Side-chain changes in a minibinder against a Xanthomonas ASCH domain protein

A loop phenylalanine, flanked by serine and glycine, marks the binding site on the target, an ASCH domain-containing protein from Xanthomonas. None of these binders has been made or tested; structures and outcomes alike are computed.

Target: MPDTTSPVYAVGQLWRCRGRTATETPLLLINQIDVHPHGGQILHVSISDIQVRHAGLPDGILDALPHIPVIAQTLERSAAEHVGNAAPNQDYLPGYAEWKAAFDAGNAGSFGIAVAEILQIVEGQLAKRDQLPN

Starting binder: MDEIMKRLLDWAKKAASEGEWRIFITLSGSDLFIFFGPADDEDGDFFAFLFYSKDEKKDKDKYYFAVANEEDKDEYEELREEFEEVVA

The two are predicted to dock like this:
């Protein structure tokens, strides 16, 4: 029987991965898994152990993102390693509900880029938050 | 949930449906991030993104719309204008 070395993802898994710098090692918690009608898993992760600059917070640091929908390529591109298990973090549910409505309509997307790139984009948008009048 | 956030989410999902695009949604506290990507892109790429955030210090909302490639800016100008009408 041929063996596969591909990871088997499951709810509750913790994955440590490469961040934006040598000292940023994000921790991913798989809270929920959906399957596209045409195949492929969507991993609804919380990302913690991060230091995203956020001037709107008291400490100036956003240390977690509660819900990011990703595919296996995000973990692969981030050199993610399975390091443990934990109960799902319920903070993902509000974002998941909105994503799920789009998924049921056939329009939901999920990130395939590395975690470091996701963090860079989010930090860049947050940096622009204080620059833009409205 | 904030009323402008609700209107943004409803508008963005409709826009994605009409454009036959993928929509990526992330909520973090008072910050809403929405990305649009092509329907047939298995790599999870996106061509536009926006955010909306309530500014608790100044009692004013903050928002931003951008395209992933600046050369596509004119192509998505109508989408940008619709976004601004929703948050205005």
């Amino acid at each position: 029987m041929p063996d596969t070395t591909s990871p088997v993802y499951a709810v509750g898994q913790l994955w440590r991965c490469r961040g934006r710098t040598a000292t940023e090692t994000p921790l991913l918690l798989i809270n929920q898994i959906d399957v596209h009608p045409h195949g492929g898993q969507i991993l609804h992760v919380s990302i913690s152990d991060i230091q995203v600059r956020h001037a709107g917070l008291p400490d100036g640091i956003l240390d977690a993102l509660p819900h990011i929908p990703v595919i296996a390529q995000t973990l692969e591109r981030s050199a993610a390693e399975h390091v443990g298990n934990a109960a799902p973090n319920q903070d993902y549910l509000p974002g998941y509900a909105e994503w799920k409505a789009a998924f049921d309509a056939g329009n939901a997307g999920s990130f395939g880029i590395a975690v470091a790139e996701i963090l860079q984009i989010v930090e860049g948008q947050l940096a622009k938050r204080d620059q833009l009048p409205n | 949930m904030d009323e402008i956030m609700k209107r943004l989410l409803d508008w963005a999902k409709k826009a994605a449906s009409e454009g036959e695009w993928r929509i990526f949604i992330t909520l973090s506290g008072s910050d809403l991030f929405i990305f649009f990507g092509p329907a047939d892109d298995e790599d999870g790429d996106f061509f536009a993104f926006l955010f909306y955030s309530k500014d608790e210090k100044k009692d004013k909302d903050k928002y931003y719309f951008a395209v992933a490639n600046e050369e596509d800016k004119d192509e998505y100008e109508e989408l940008r204008e619709e976004f601004e009408e929703v948050v205005a």

Each trial alters the incumbent, the best design so far. Changed residues belong to the binder, and the partners they contact belong to the target.

Trial 1. K62Y replaces a fourth-strand lysine lying against target Arg129. In the model, it appears to enhance binding. Tyr62 keeps the contact, probably offering the arginine a broad ring in place of a like charge. The change is kept.

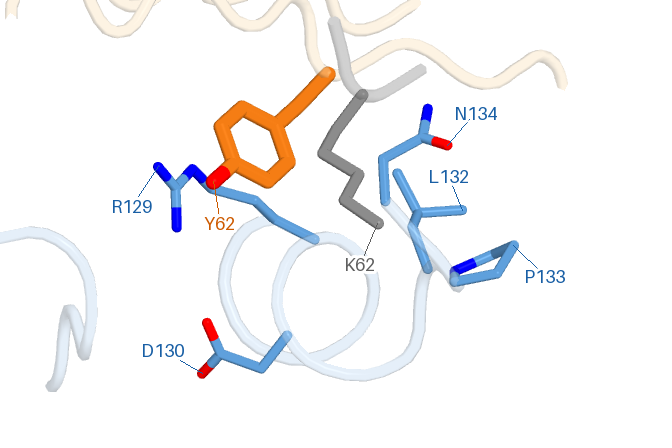
K62Y near target Arg129 and Asn134, with the old side chain gray, the new one orange and target residues blue. In every panel, a dashed line is a polar contact in that particular model; only those that persist from model to model count as bonds in the text.

Trial 2. Y62V swaps that ring on Arg129 for a small, branched side chain. The complex is likely looser than with the incumbent. Val62 still reaches Arg129 but presumably covers less of it, so Tyr62 stays.

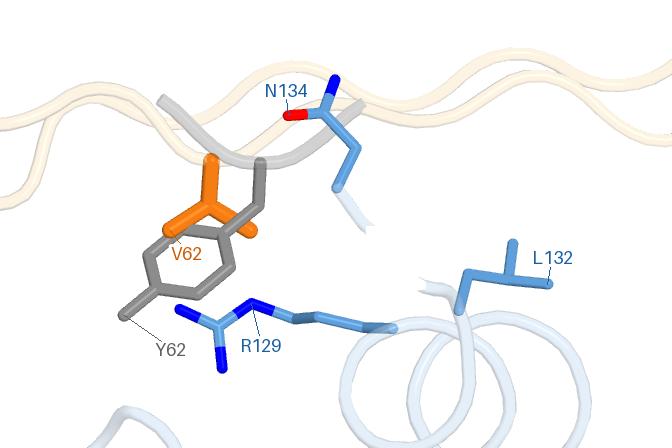
Y62V with target Arg129, Leu132 and Asn134.

Trial 3. R22H, K60L and Y62E replace residues that contact Gly109, Asn134 and Arg129, respectively. The variant is predicted to bind far less strongly than the incumbent. His22 spreads along Asn107 to Gly109 and Glu62 forms a salt bridge with Arg129, but Leu60 loses a hydrogen bond to the Asn134 backbone. The new charge pair apparently cannot offset losing that bond or the ring.

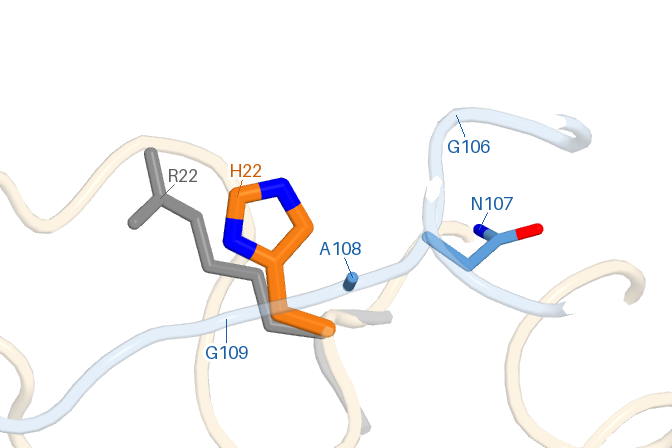
R22H with target Gly106 through Gly109.

Trial 4. I23R alters a first-strand residue that rests on Asn107 and pairs backbone to backbone with Asn107 and Gly109. Predicted engagement of the target wanes sharply. No reliable bound arrangement emerges, perhaps because a long, charged side chain cannot fit beside the paired backbones.

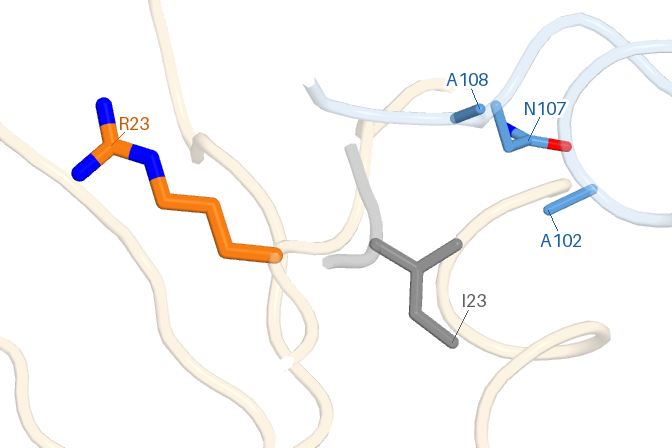
I23R laid onto the earlier design's pose, with target Ala102, Asn107 and Ala108.

Trial 5. F33M replaces a second-strand ring lying on Val122, Gln125 and Leu126 of a target helix. It is expected to weaken binding greatly. Met33 keeps the two hydrophobic partners but loses Gln125, suggesting that a flexible chain fills this patch less well than a ring.

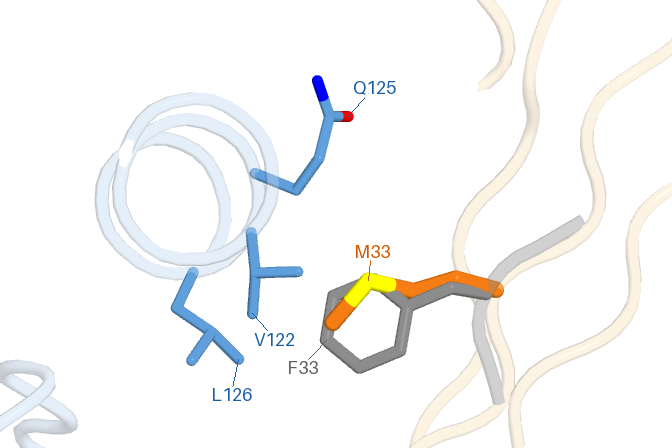
F33M with target Val122, Gln125 and Leu126.

Trial 6. W21S changes a residue bonded to Asn107 through the backbone, and F35Y a ring touching Phe111, Ile121 and Gln125. The modeled pair appears to impair binding. Those contacts survive, and Tyr35 adds a hydrogen bond to Gln125. Burying a hydroxyl or removing the tryptophan's bulk may cost more than that bond returns.

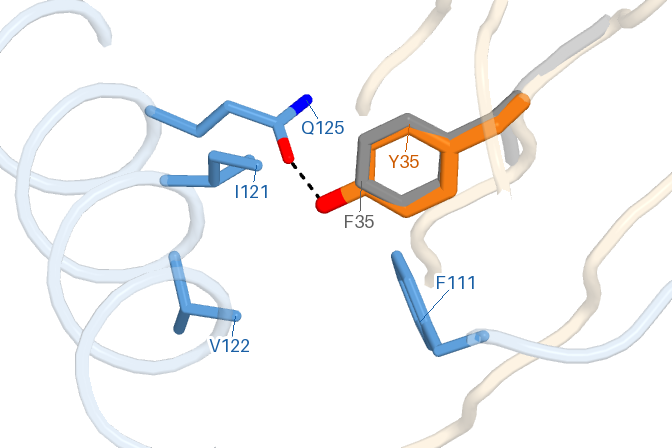
F35Y with target Phe111, Ile121, Val122 and Gln125.

Trial 7. F24I replaces a first-strand ring lying along Gly109, Ser110 and Phe111. The complex is likely tighter than with the incumbent. Ile24 adds Pro69 to these partners, while binder Ile25 reaches Trp99 and binder Thr26 hydrogen-bonds to the His67 backbone. The smaller, strand-favoring residue may let the whole strand settle closer. It is carried forward.

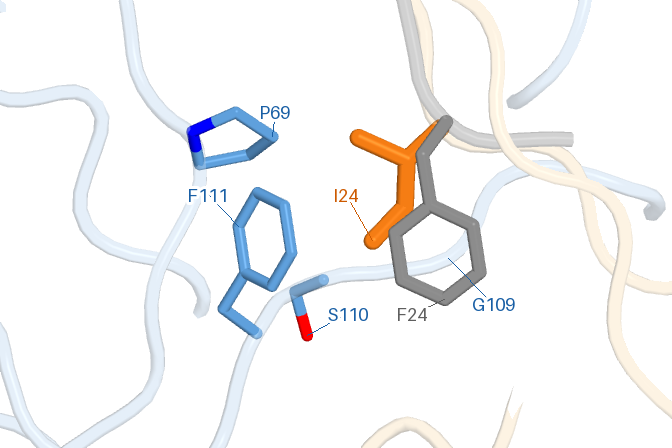
F24I with target Pro69, Gly109, Ser110 and Phe111.

Trial 8. A88R changes the binder's last residue, which has no stable partner. The variant is predicted to bind about as strongly as the incumbent. Arg88 also finds no partner, which probably explains the indifference, and is not adopted.

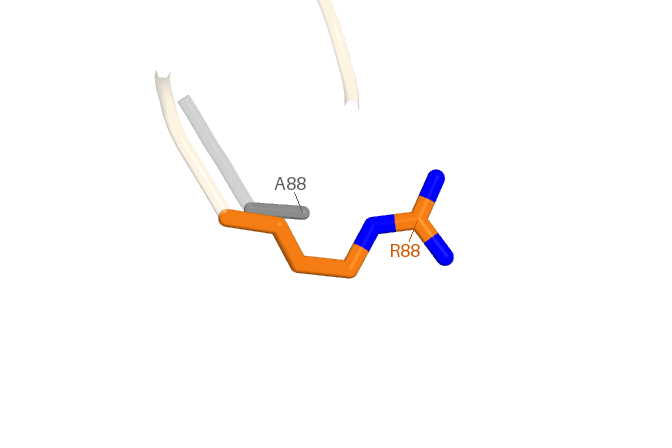
A88R, with no target residue close enough to draw.

Trial 9. I23L alters the residue paired with Asn107 and Gly109, and F51M a third-strand ring on Leu126 and Arg129. Computed engagement falls steeply. Leu23 keeps the backbone bonds but no longer packs against Asn107, and Met51 loses Arg129. Either loss could be responsible.

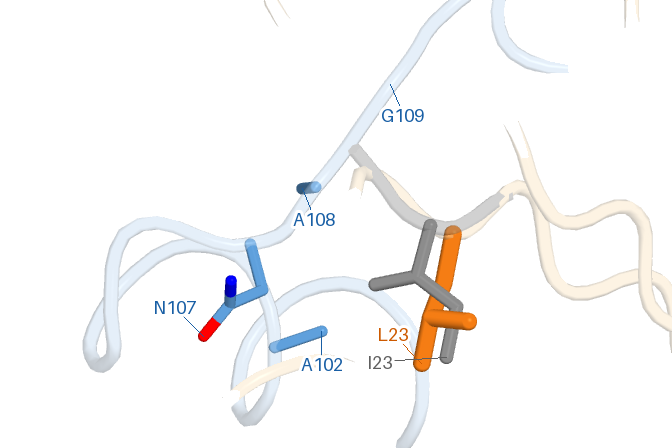
I23L with target Ala102 and Asn107 through Gly109.

Trial 10. D31L removes a hydrogen-bond partner of His54, and F33V the ring on Val122, Gln125 and Leu126. Together they are expected to weaken binding greatly. Leu31 only grazes nearby hydrophobic residues, and Val33 makes no lasting contact. As in trial 5, the helix seems to need the ring, although the lost hydrogen bond may contribute.

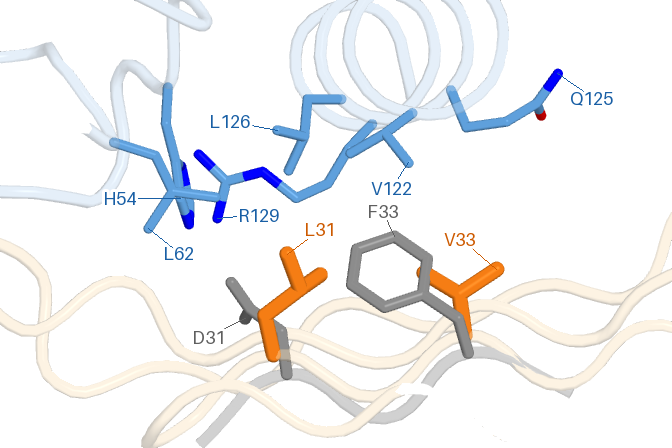
D31L and F33V with target His54, Val122, Gln125 and Leu126.

Trial 11. I25N, T26H and K60M replace an isoleucine on Glu98 and Trp99, a threonine on His67 and Ile68, and a lysine skimming Pro133. In the model, they appear to impair binding severely. Asn25 bonds to the Gly95 and Trp99 backbones, His26 extends to Leu65 and Pro66, and Met60 remains marginal. The cost may lie in burying a polar amide or crowding the strand.

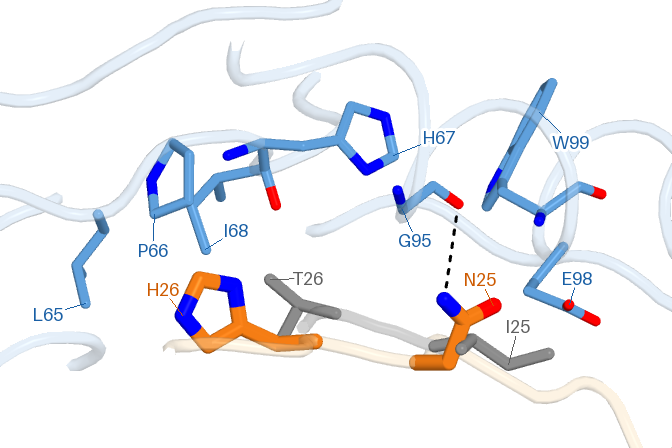
I25N and T26H with target Leu65 through Ile68, Gly95, Glu98 and Trp99.

Trial 12. S28A changes a serine against Pro66, and F51M again replaces the ring on Leu126 and Arg129. The complex is likely much looser than with the incumbent. Ala28 only brushes Pro66, while Met51 keeps both partners and adds Gln125. Because trial 9 shares F51M, losing the ring is a plausible cause, though it is never tried alone.

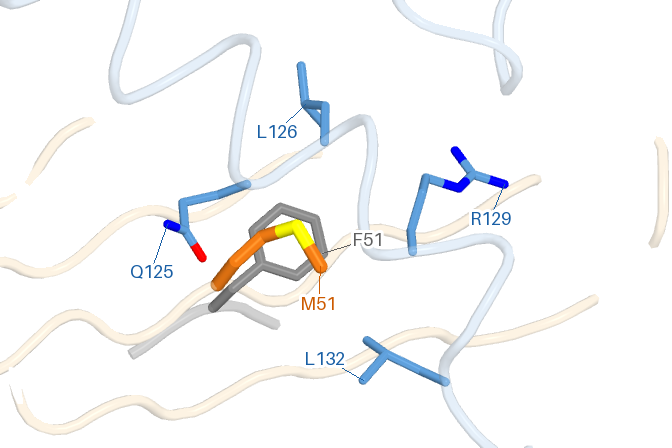
F51M with target Gln125, Leu126, Arg129 and Leu132.

Trial 13. R22D replaces an arginine on Gly109, and Y64N a fourth-strand tyrosine that bonds to the Gln125 backbone and touches Lys128 and Leu132. The variant is predicted to bind more strongly than the incumbent. Asp22 adds Ala108, while Asn64 hydrogen-bonds to Gln125 and meets Lys128 and Arg129. Shorter polar side chains may seat better, though credit cannot be divided. Both are kept.

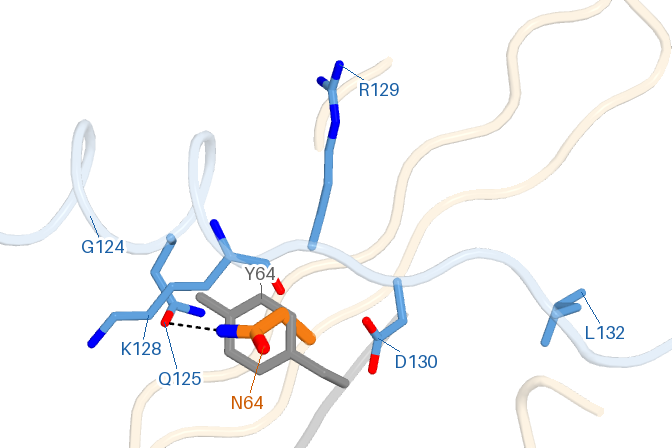
Y64N with target Gln125, Lys128, Arg129 and Leu132.

Trial 14. D22E lengthens the acid on Ala108 and Gly109, and L50Y enlarges a residue in faint contact with Gln125. Modeled engagement wanes. Glu22 adds Asn107 and Tyr50 stays peripheral. Binder Thr26 loses its bond to His67, hinting at a shifted strand, but the contacts give no clear cause.

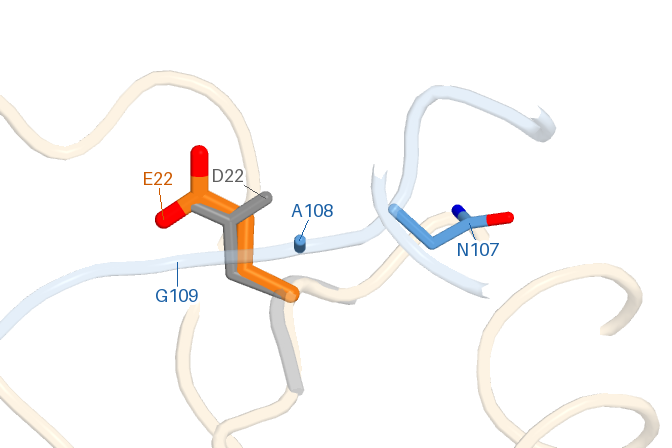
D22E with target Asn107, Ala108 and Gly109.

Trial 15. D43Y and F46R replace two loop residues, one salt-bridged to Arg77 and the other resting on Ser110 and Phe111. They are expected to weaken binding. Tyr43 merely grazes Ile113 and Arg46 has no stable partner, so the loop probably suffers from losing its charge pair, its aromatic contact or both.

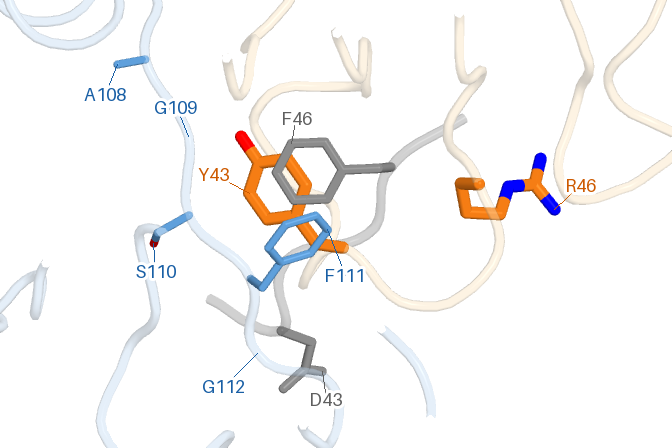
D43Y and F46R with target Ala108 through Gly112, the old binder laid onto the new pose.

Trial 16. A16D puts an acid on the first helix, where alanine just reaches Asn107. The modeled change appears to impair binding. Asp16 is equally marginal, but binder Trp21 loses its backbone bond to Asn107. The charge may disturb the start of the paired strand.

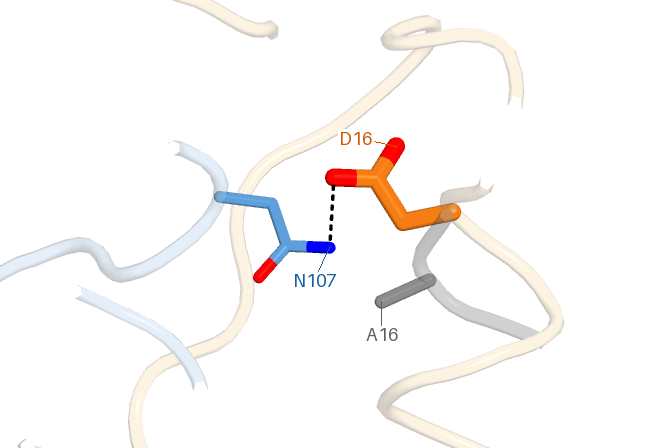
A16D with target Asn107.

Trial 17. W21L and I23L alter the residues bonded through the backbone to Asn107, and A39K a loop residue with no stable partner. The complex is likely tighter than with the incumbent. Both leucines keep the backbone bonds, Lys39 brushes Gly106 and Asn107, and binder Ala16 and Asp22 now pack against Asn107. The fit around this target loop may improve, though no single change can be credited. Leu23 is tolerated here, adding suspicion to F51M in trial 9. All three are kept.

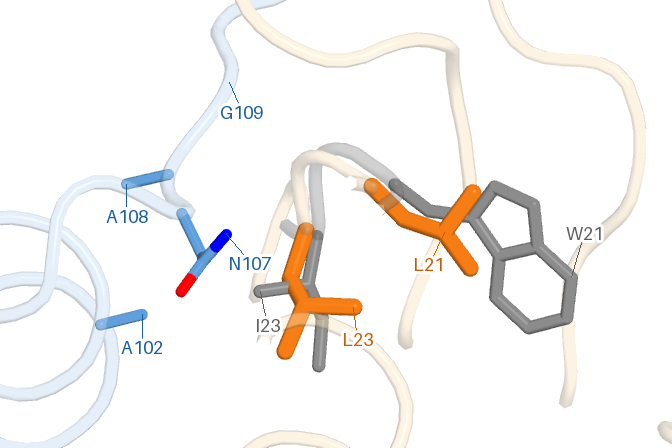
I23L and W21L with target Ala102 and Asn107 through Gly109.

Trial 18. S17Y and D40V change residues that skim Asn107 and the His36/His38 pair, respectively, while T26W replaces the threonine on His67 and Ile68. The variant is predicted to bind far less strongly than the incumbent. Tyr17 remains marginal and Val40 has no lasting partner. Trp26 reaches Leu62, Leu65, Ile68 and Val122 but lacks the His67 bond, and binder Ile25 and Leu27 lose contacts with the helix bearing Trp99. The large ring may wedge the strand away.

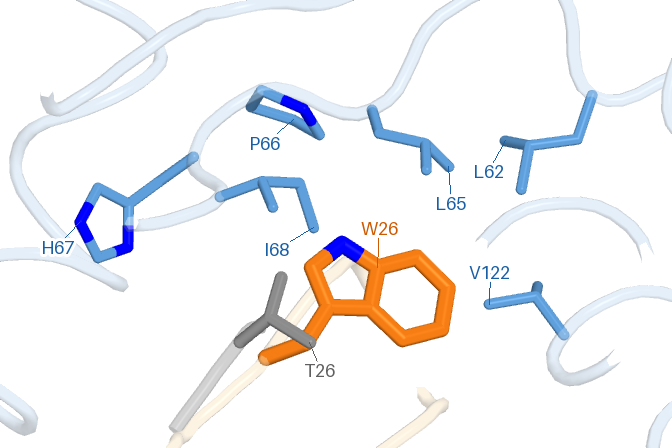
T26W with target Leu62, Leu65 through Ile68, and Val122.

The best design is that of trial 17, carrying W21L, R22D, I23L, F24I, A39K, K62Y and Y64N. It is predicted to bind far better than the start, with a confidently modeled interface.

Final binder: MDEIMKRLLDWAKKAASEGELDLIITLSGSDLFIFFGPKDDEDGDFFAFLFYSKDEKKDKDYYNFAVANEEDKDEYEELREEFEEVVA

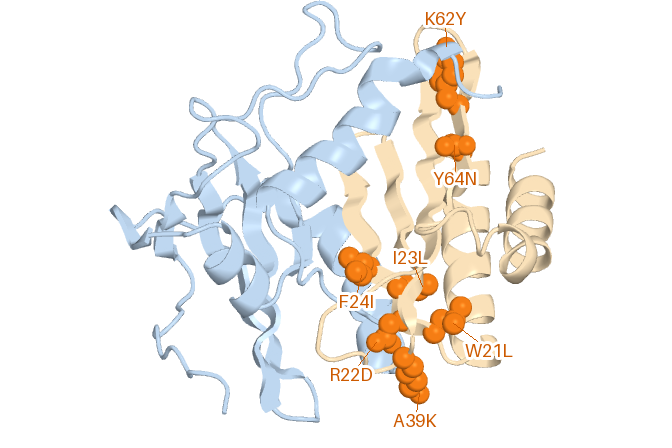
The final complex, target pale blue and binder pale orange, with side chains that differ from the start as orange spheres.

The predictions favor a first strand that pairs with target Asn107 and Gly109, with aliphatic residues at binder positions 23 to 25 and a compact threonine at 26 bonding to target His67. Against the target helix spanning Ile121 to Arg129, they favor phenylalanine at binder positions 33 and, less certainly, 35 and 51. Binder Phe46 covers target Phe111, and binder Tyr62 covers target Arg129. Short polar residues at binder positions 22, 31 and 64 accompany the best result.

The single changes that the predictions disfavor are a charge at binder position 16 or 23, methionine at 33 and valine at 62. Evidence against bulk at 26, a polar residue at 25 or methionine at 51 comes only from combined changes. New hydrogen bonds and salt bridges do not by themselves ensure better predicted binding.